Editing a nanobody against a RelE/StbE family toxin

The target, an addiction module toxin from Eggerthellaceae: MYRSINSPAFERDVKKCMKKHWDMGSFKAAISAILHSDEEPIPLKYNDHALSGNLQGKRELHVKGRTSDWLIMYEIVDGVVGFARTGGHDDLF

The starting nanobody: QVQLQESGGGLVQPGGSLRLSCAASGTSVSIDFMGWYRQAPGKERELVASILIEDMRLYAESVEGRFTISRDNVKNTLYLQMNSLKPEDTAMYYCRDLVTGSWGQGTQVTVSS

This is the structural model for those sequences.
Amino acid sequence: MYRSINSPAFERDVKKCMKKHWDMGSFKAAISAILHSDEEPIPLKYNDHALSGNLQGKRELHVKGRTSDWLIMYEIVDGVVGFARTGGHDDLF
Amino acid sequence: QVQLQESGGGLVQPGGSLRLSCAASGTSVSIDFMGWYRQAPGKERELVASILIEDMRLYAESVEGRFTISRDNVKNTLYLQMNSLKPEDTAMYYCRDLVTGSWGQGTQVTVSS
Repeated sequence: MYRSINSPAFERDVKKCMKKHWDMGSFKAAISAILHSDEEPIPLKYNDHALSGNLQGKRELHVKGRTSDWLIMYEIVDGVVGFARTGGHDDLF
Repeated sequence: QVQLQESGGGLVQPGGSLRLSCAASGTSVSIDFMGWYRQAPGKERELVASILIEDMRLYAESVEGRFTISRDNVKNTLYLQMNSLKPEDTAMYYCRDLVTGSWGQGTQVTVSS
């Protein structure tokens, strides 16, 4: 399992998701999938993929699958997961 | 089936302190994704503090620096240390298992001169 760090922006984003009553069980499962990705592939349902352009080096994952608007943006540097942002597409881009 | 039992509420003077506890019981209990909520009369329940994966601790702005969330994984117990209490903190306090959505029955905190 990877170690992780959280940006201040990610922590603020999580508070917003919680205030909107978004599903924290799905969130925990998605986070766990990212953290265990050194041992097991991230399940295809999450549509995990690399970002490009100004976000090169970062990845995004869809918390509730391909039709979900809920994203987690993260990166992996030197074996550590850095959680950058989470929330709806319009809030992040 | 997870059961949550809050305790530690009471009447306290402004500037005082209280420590709330939430004991979790049931089969395969986990306290990895837990939160404290409160509800004042006539208001919606609001998030006060949460503790998530990797001990990420999140606080409502109104309680930042005064409240501390913690847990004891051996006792399956969630805590809320409340310092520098204000009349505005008067509410019913609930713990919540954020994974299952389960609520405790609540414990009353009253801050009054």

The site is largely helical. The binder's CDR1 meets target F27 and K28, its CDR2 reaches from target N6 and K15 across to I31 and L35, and its CDR3 rests on target M18 and M24. Numbering is sequential along each chain, with no antibody scheme.

All structures here are computer models, and the binding outcomes are predicted from them, not measured. Each variant is made from and compared with the parent, the best design so far.

1. Is predicted binding worse or better with I53Y+L58I? Better, and this variant becomes the parent. In CDR2, Y53 keeps isoleucine's contact with target I31 but leaves L35. I58 holds target K15 but gives up E11 and V14. These losses don't explain the gain, and neither edit can be credited alone.

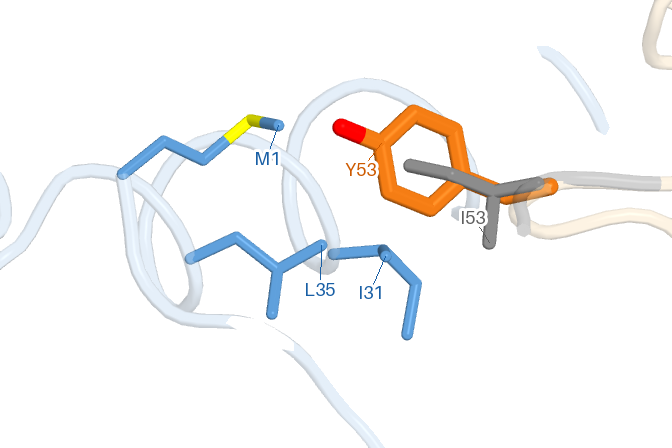
I53Y near target M1, I31 and L35, with the old side chain gray, the new one orange and target residues blue. Dashes in these pictures mark polar contacts in a single prediction; a bond that most other predictions lack is treated as absent in the text.

2. Does F33L+S50A make this a weaker binder? Yes, far weaker by prediction. In the parent, F33 in CDR1 lies against target F27 and K28, and S50 in CDR2 meets target M18. The variant cannot be placed reliably. Losing the aromatic ring may matter, but so may losing serine's hydroxyl.

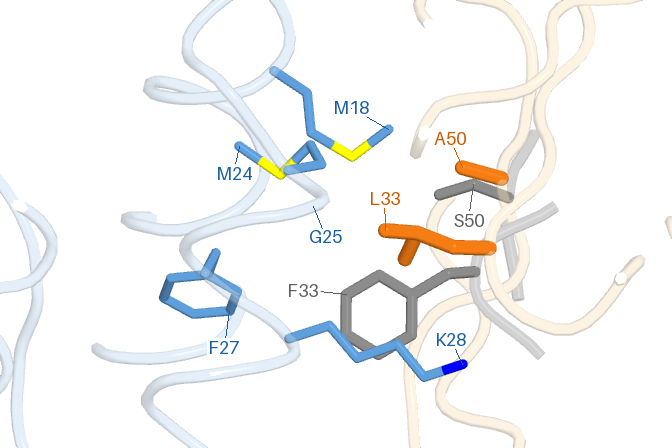
F33L+S50A with target M18, M24, F27 and K28.

3. Is Y53F+G101Q a weaker or stronger partner for the target? Apparently neither in the model, so the parent stays. F53 adds target N6, F10 and F83 to the I31 contact, while CDR3 position 101 makes no lasting contact either way. Tyrosine's hydroxyl seems dispensable in this parent.

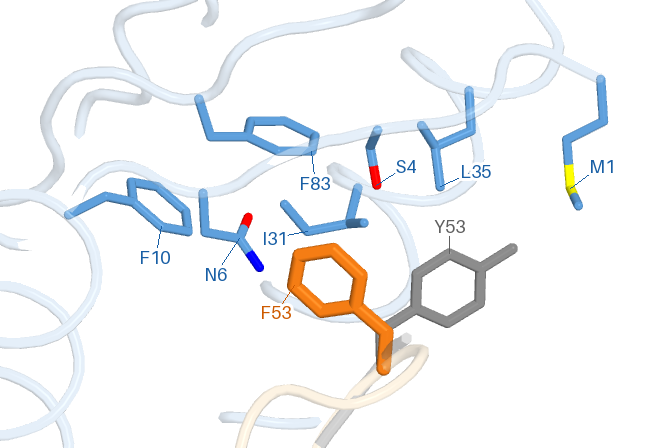
Y53F with target N6, F10, I31 and F83.

4. Does binding get worse or better with S30E? Most likely neither, the prediction says, and the edit is dropped. Neither serine nor glutamate at this CDR1 position holds on to the target, so the added charge seems to find no partner.

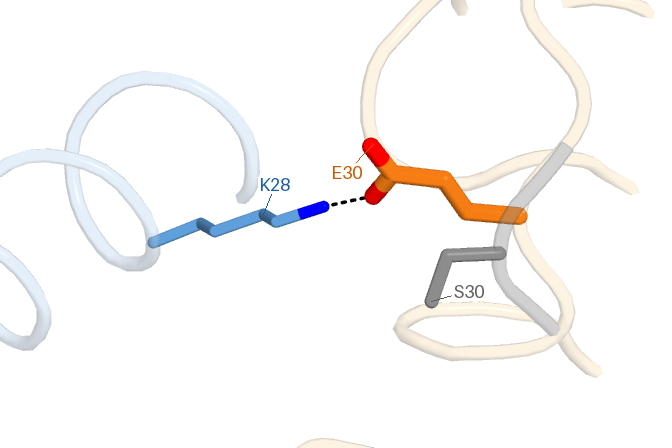
S30E with target K28.

5. Does L98Y+V99F weaken predicted binding? Yes, greatly. In CDR3, Y98 meets target M18 and M24 as leucine does, while position 99 moves from target G25 to K28. Two bulky rings may fit this helical surface poorly, though their effects cannot be separated.

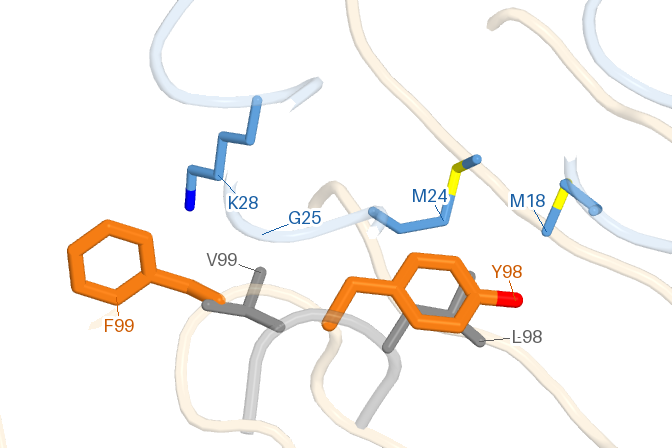
L98Y+V99F with target M18, M24, G25 and K28.

6. Is F33E+L98F a weaker or stronger partner? Much weaker, it appears from the model, which finds no dependable binding position. The edits put a charge where a ring packs on target F27 and K28, and a ring where leucine meets target M18 and M24. Either could be disruptive.

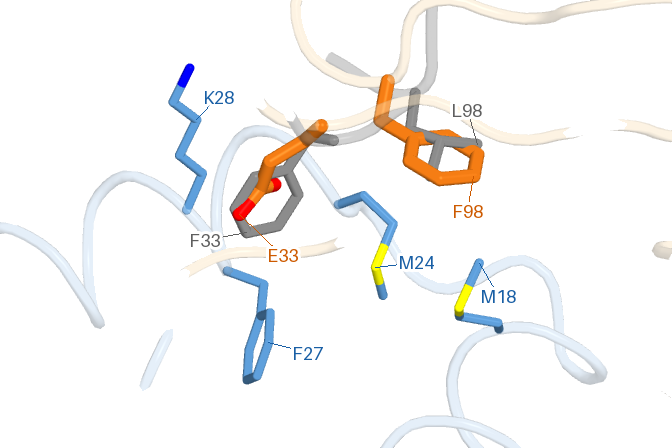
F33E+L98F laid onto the parent's pose, with target M18, M24, F27 and K28.

7. Is binding expected to get worse or better with I31L+Y53S? Worse. The binder's position 31, in CDR1, has no stable contact before or after, while S53 loses tyrosine's hold on target I31. Binder F33 gains target M24, but the salt bridge from binder D32 to target K28 goes, as does the contact from binder M56 to target N6. Removing the ring may unsettle its neighbors.

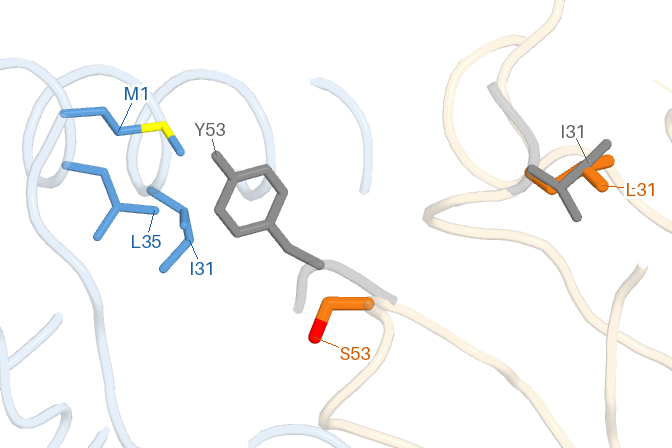
I31L+Y53S with target M1, I31 and L35.

8. Does L98M make this a weaker binder? Yes, weaker in the prediction. Both side chains touch target M18 and M24, so the contacts don't explain the drop. Branched leucine may fit these methionines more snugly than a flexible, unbranched chain does.

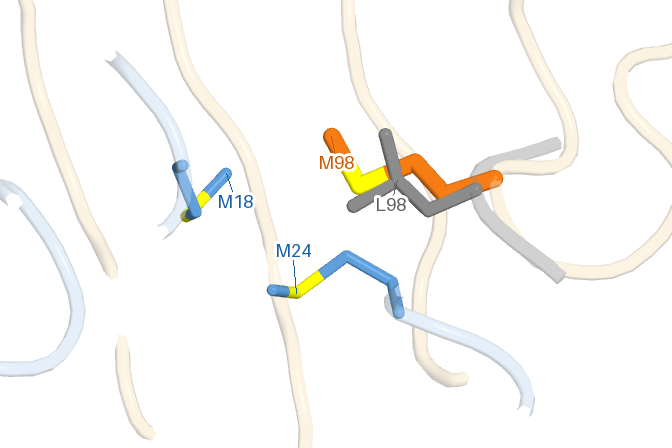
L98M with target M18 and M24.

9. Is E54Q a weaker or stronger partner? Stronger, the model suggests, and it becomes the parent. In CDR2, glutamate hydrogen-bonds to target S4, on a strand. Glutamine keeps that bond and adds one to the S4 backbone. Its amide can donate hydrogen bonds, which a charged carboxylate cannot, and this plausibly explains the gain.

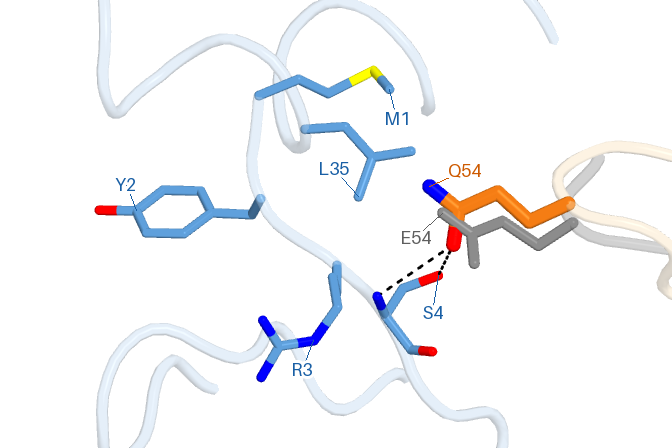
E54Q with target Y2, R3, S4 and L35.

10. Does predicted binding get worse or better with Y53R? Far worse. In the current parent, Y53 hydrogen-bonds to target N6 and packs against N6, I31 and F83. With arginine, no trustworthy complex emerges. A flexible, charged chain probably substitutes poorly for a ring on this largely nonpolar patch.

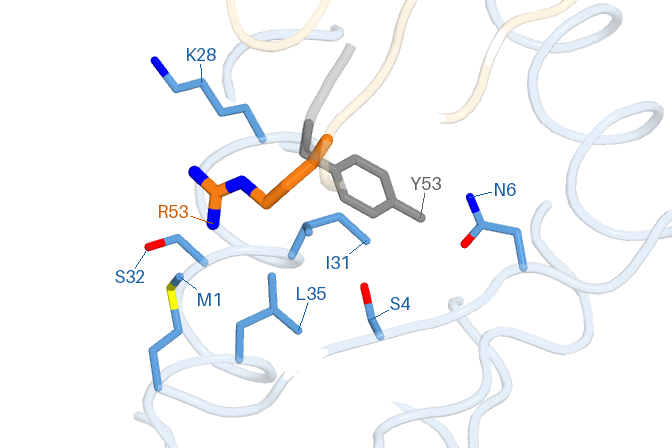
Y53R with target S4, N6, I31 and L35.

11. Does S50V+L52V weaken binding? Yes, by a large predicted margin. In CDR2, V50 presses on target M18, which serine only grazes, and V52 brushes target V14 and M18 where leucine brushes V14. Binder S30 gains a hydrogen bond to target K28, but Q54 loses its bond to the target S4 backbone. The valines may shift the loop at that bond's expense.

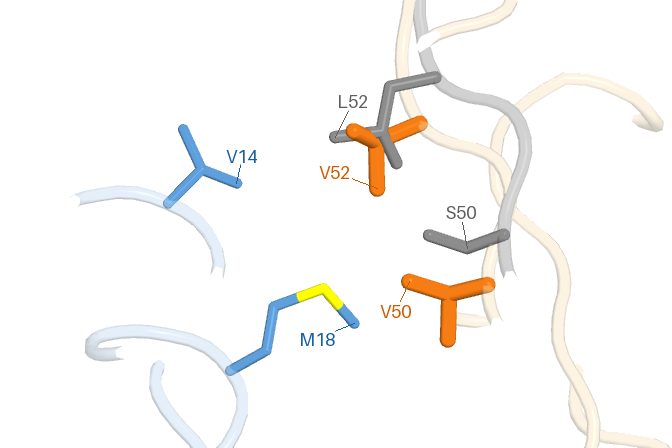
S50V+L52V with target V14 and M18.

12. Is L98G a weaker or stronger partner? Much weaker, by the computation, with no reliable placement on the target. Glycine removes the side chain that packs on target M18 and M24 and may also loosen CDR3.

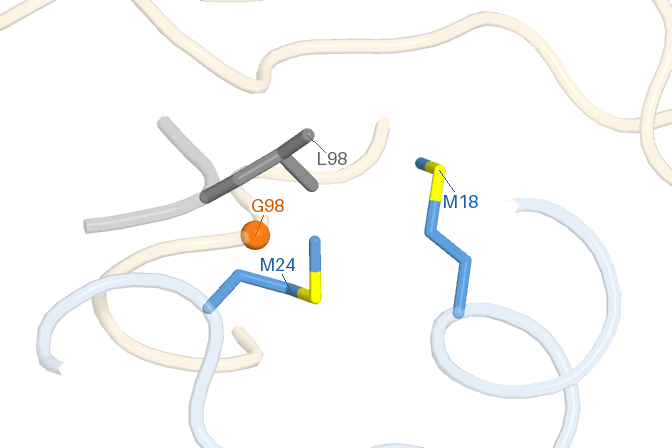
L98G with target M18 and M24.

13. Is modeled binding worse or better with Y53S alone? Far worse. Serine only skims target K28 and I31, giving up tyrosine's contacts with N6 and F83. Binder S50 now packs on target M18 and Q54 on target L35, but Q54 loses its hydrogen bonds to target S4. The ring seems to help position its neighbor.

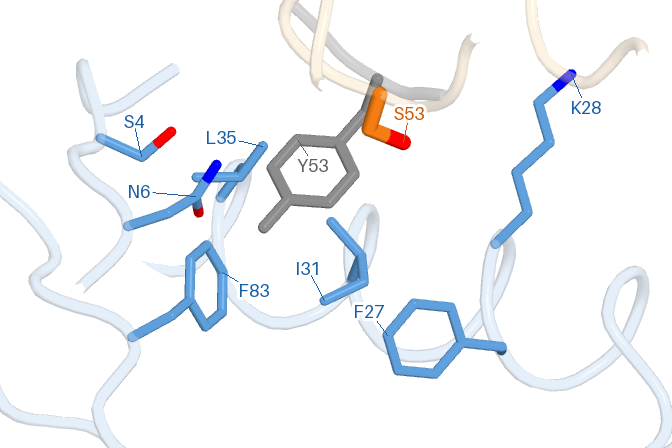
Y53S with target S4, N6, K28, I31 and F83.

14. Does D32Q+L52F make this a weaker binder? Yes, the prediction is far weaker, and the variant's position is uncertain. Glutamine lacks the charge behind D32's salt bridge to target K28, and phenylalanine adds bulk where L52 lightly touches target V14. Either or both may be responsible.

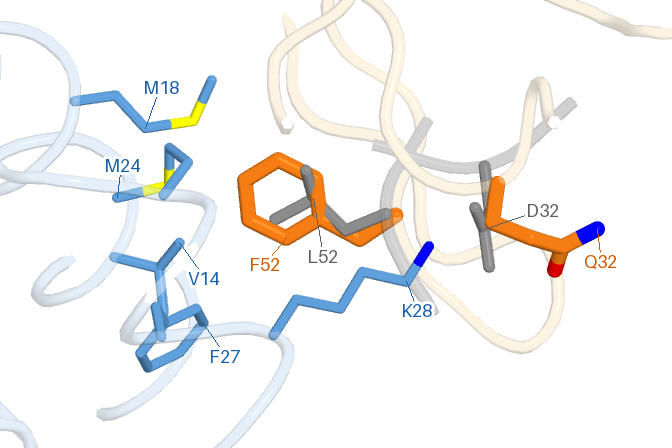
D32Q+L52F laid onto the parent's pose, with target V14, M18 and K28.

15. Is L98F alone a weaker or stronger partner? Much weaker, it appears in the model. The ring still meets target M18 and M24, and binder S50 and L52 gain packing on M18 and M24 respectively, but binder V99 leaves target G25. Shape at position 98 seems to matter more than added contact.

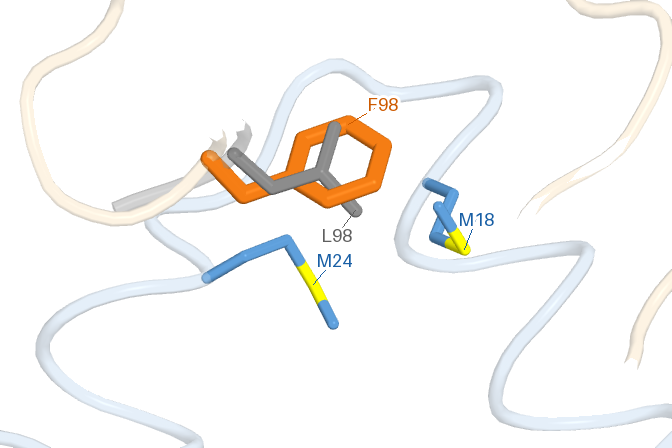
L98F with target M18 and M24.

16. Is binding predicted to get worse or better with F33I? Far worse, and no convincing complex forms. Isoleucine is hydrophobic too, so the packing on target F27 and K28 probably depends on phenylalanine's broad, flat ring.

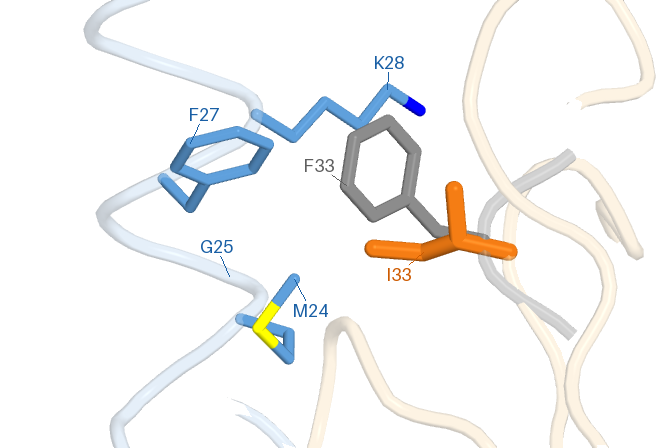
F33I with target M24, G25, F27 and K28.

17. Does F33L+Y53N weaken predicted binding? Yes, severely, leaving the binder without a credible position. One edit removes the ring against target F27 and K28, and the other removes the ring against target N6, I31 and F83. The result agrees with the single edits at both positions.

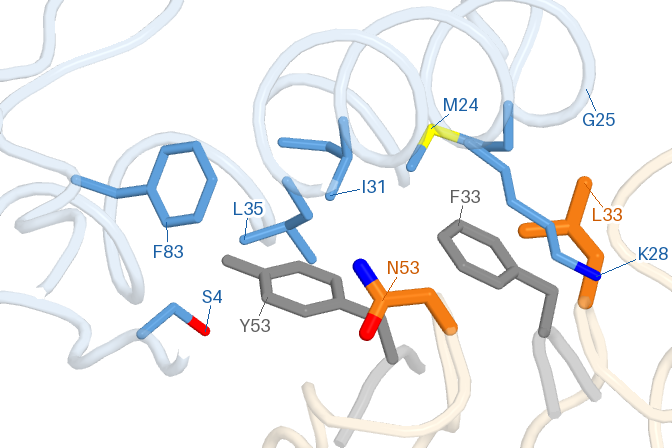
F33L+Y53N with target S4, K28, I31 and F83.

The best design overall carries I53Y+E54Q+L58I: QVQLQESGGGLVQPGGSLRLSCAASGTSVSIDFMGWYRQAPGKERELVASILYQDMRIYAESVEGRFTISRDNVKNTLYLQMNSLKPEDTAMYYCRDLVTGSWGQGTQVTVSS

Its predicted binding is far better than the starting nanobody's, and its modeled interface is moderately confident.

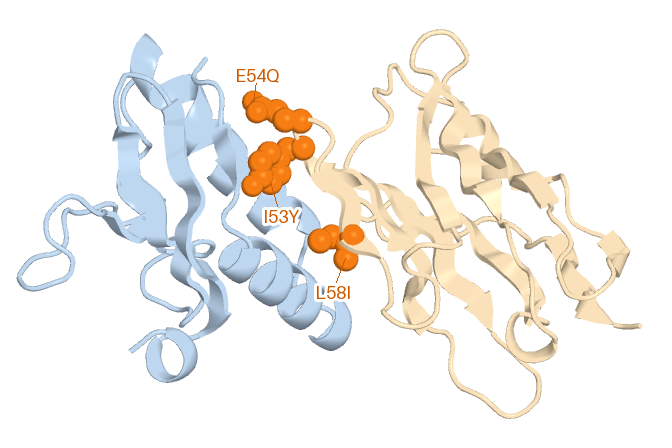
The final complex, with the target pale blue, the binder pale orange and the side chains that differ from the start as orange spheres.

For this target, the predictions favor phenylalanine at binder position 33 against target F27 and K28, an aromatic ring at 53 against target N6, I31 and F83, and leucine at 98 against target M18 and M24. At 54 they favor glutamine, hydrogen-bonded to target S4 and its backbone.

Other binder contacts look worth keeping, though no variant isolates them. D32 forms a salt bridge with target K28, and framework E61 with target K15 and K19. M56 packs on target N6, F10, E11 and V14, framework L47 on M18, and V99 on G25. I58 packs on target K15, to which Y59 makes a backbone hydrogen bond.

The predictions argue against giving up the ring at 33, placing small polar or charged residues at 53, and replacing leucine at 98 with anything tried, whether aromatic, unbranched or tiny. Extra contacts alone do not bring better predicted binding, and the edits at 30 and 101, which stay clear of the target, show no benefit.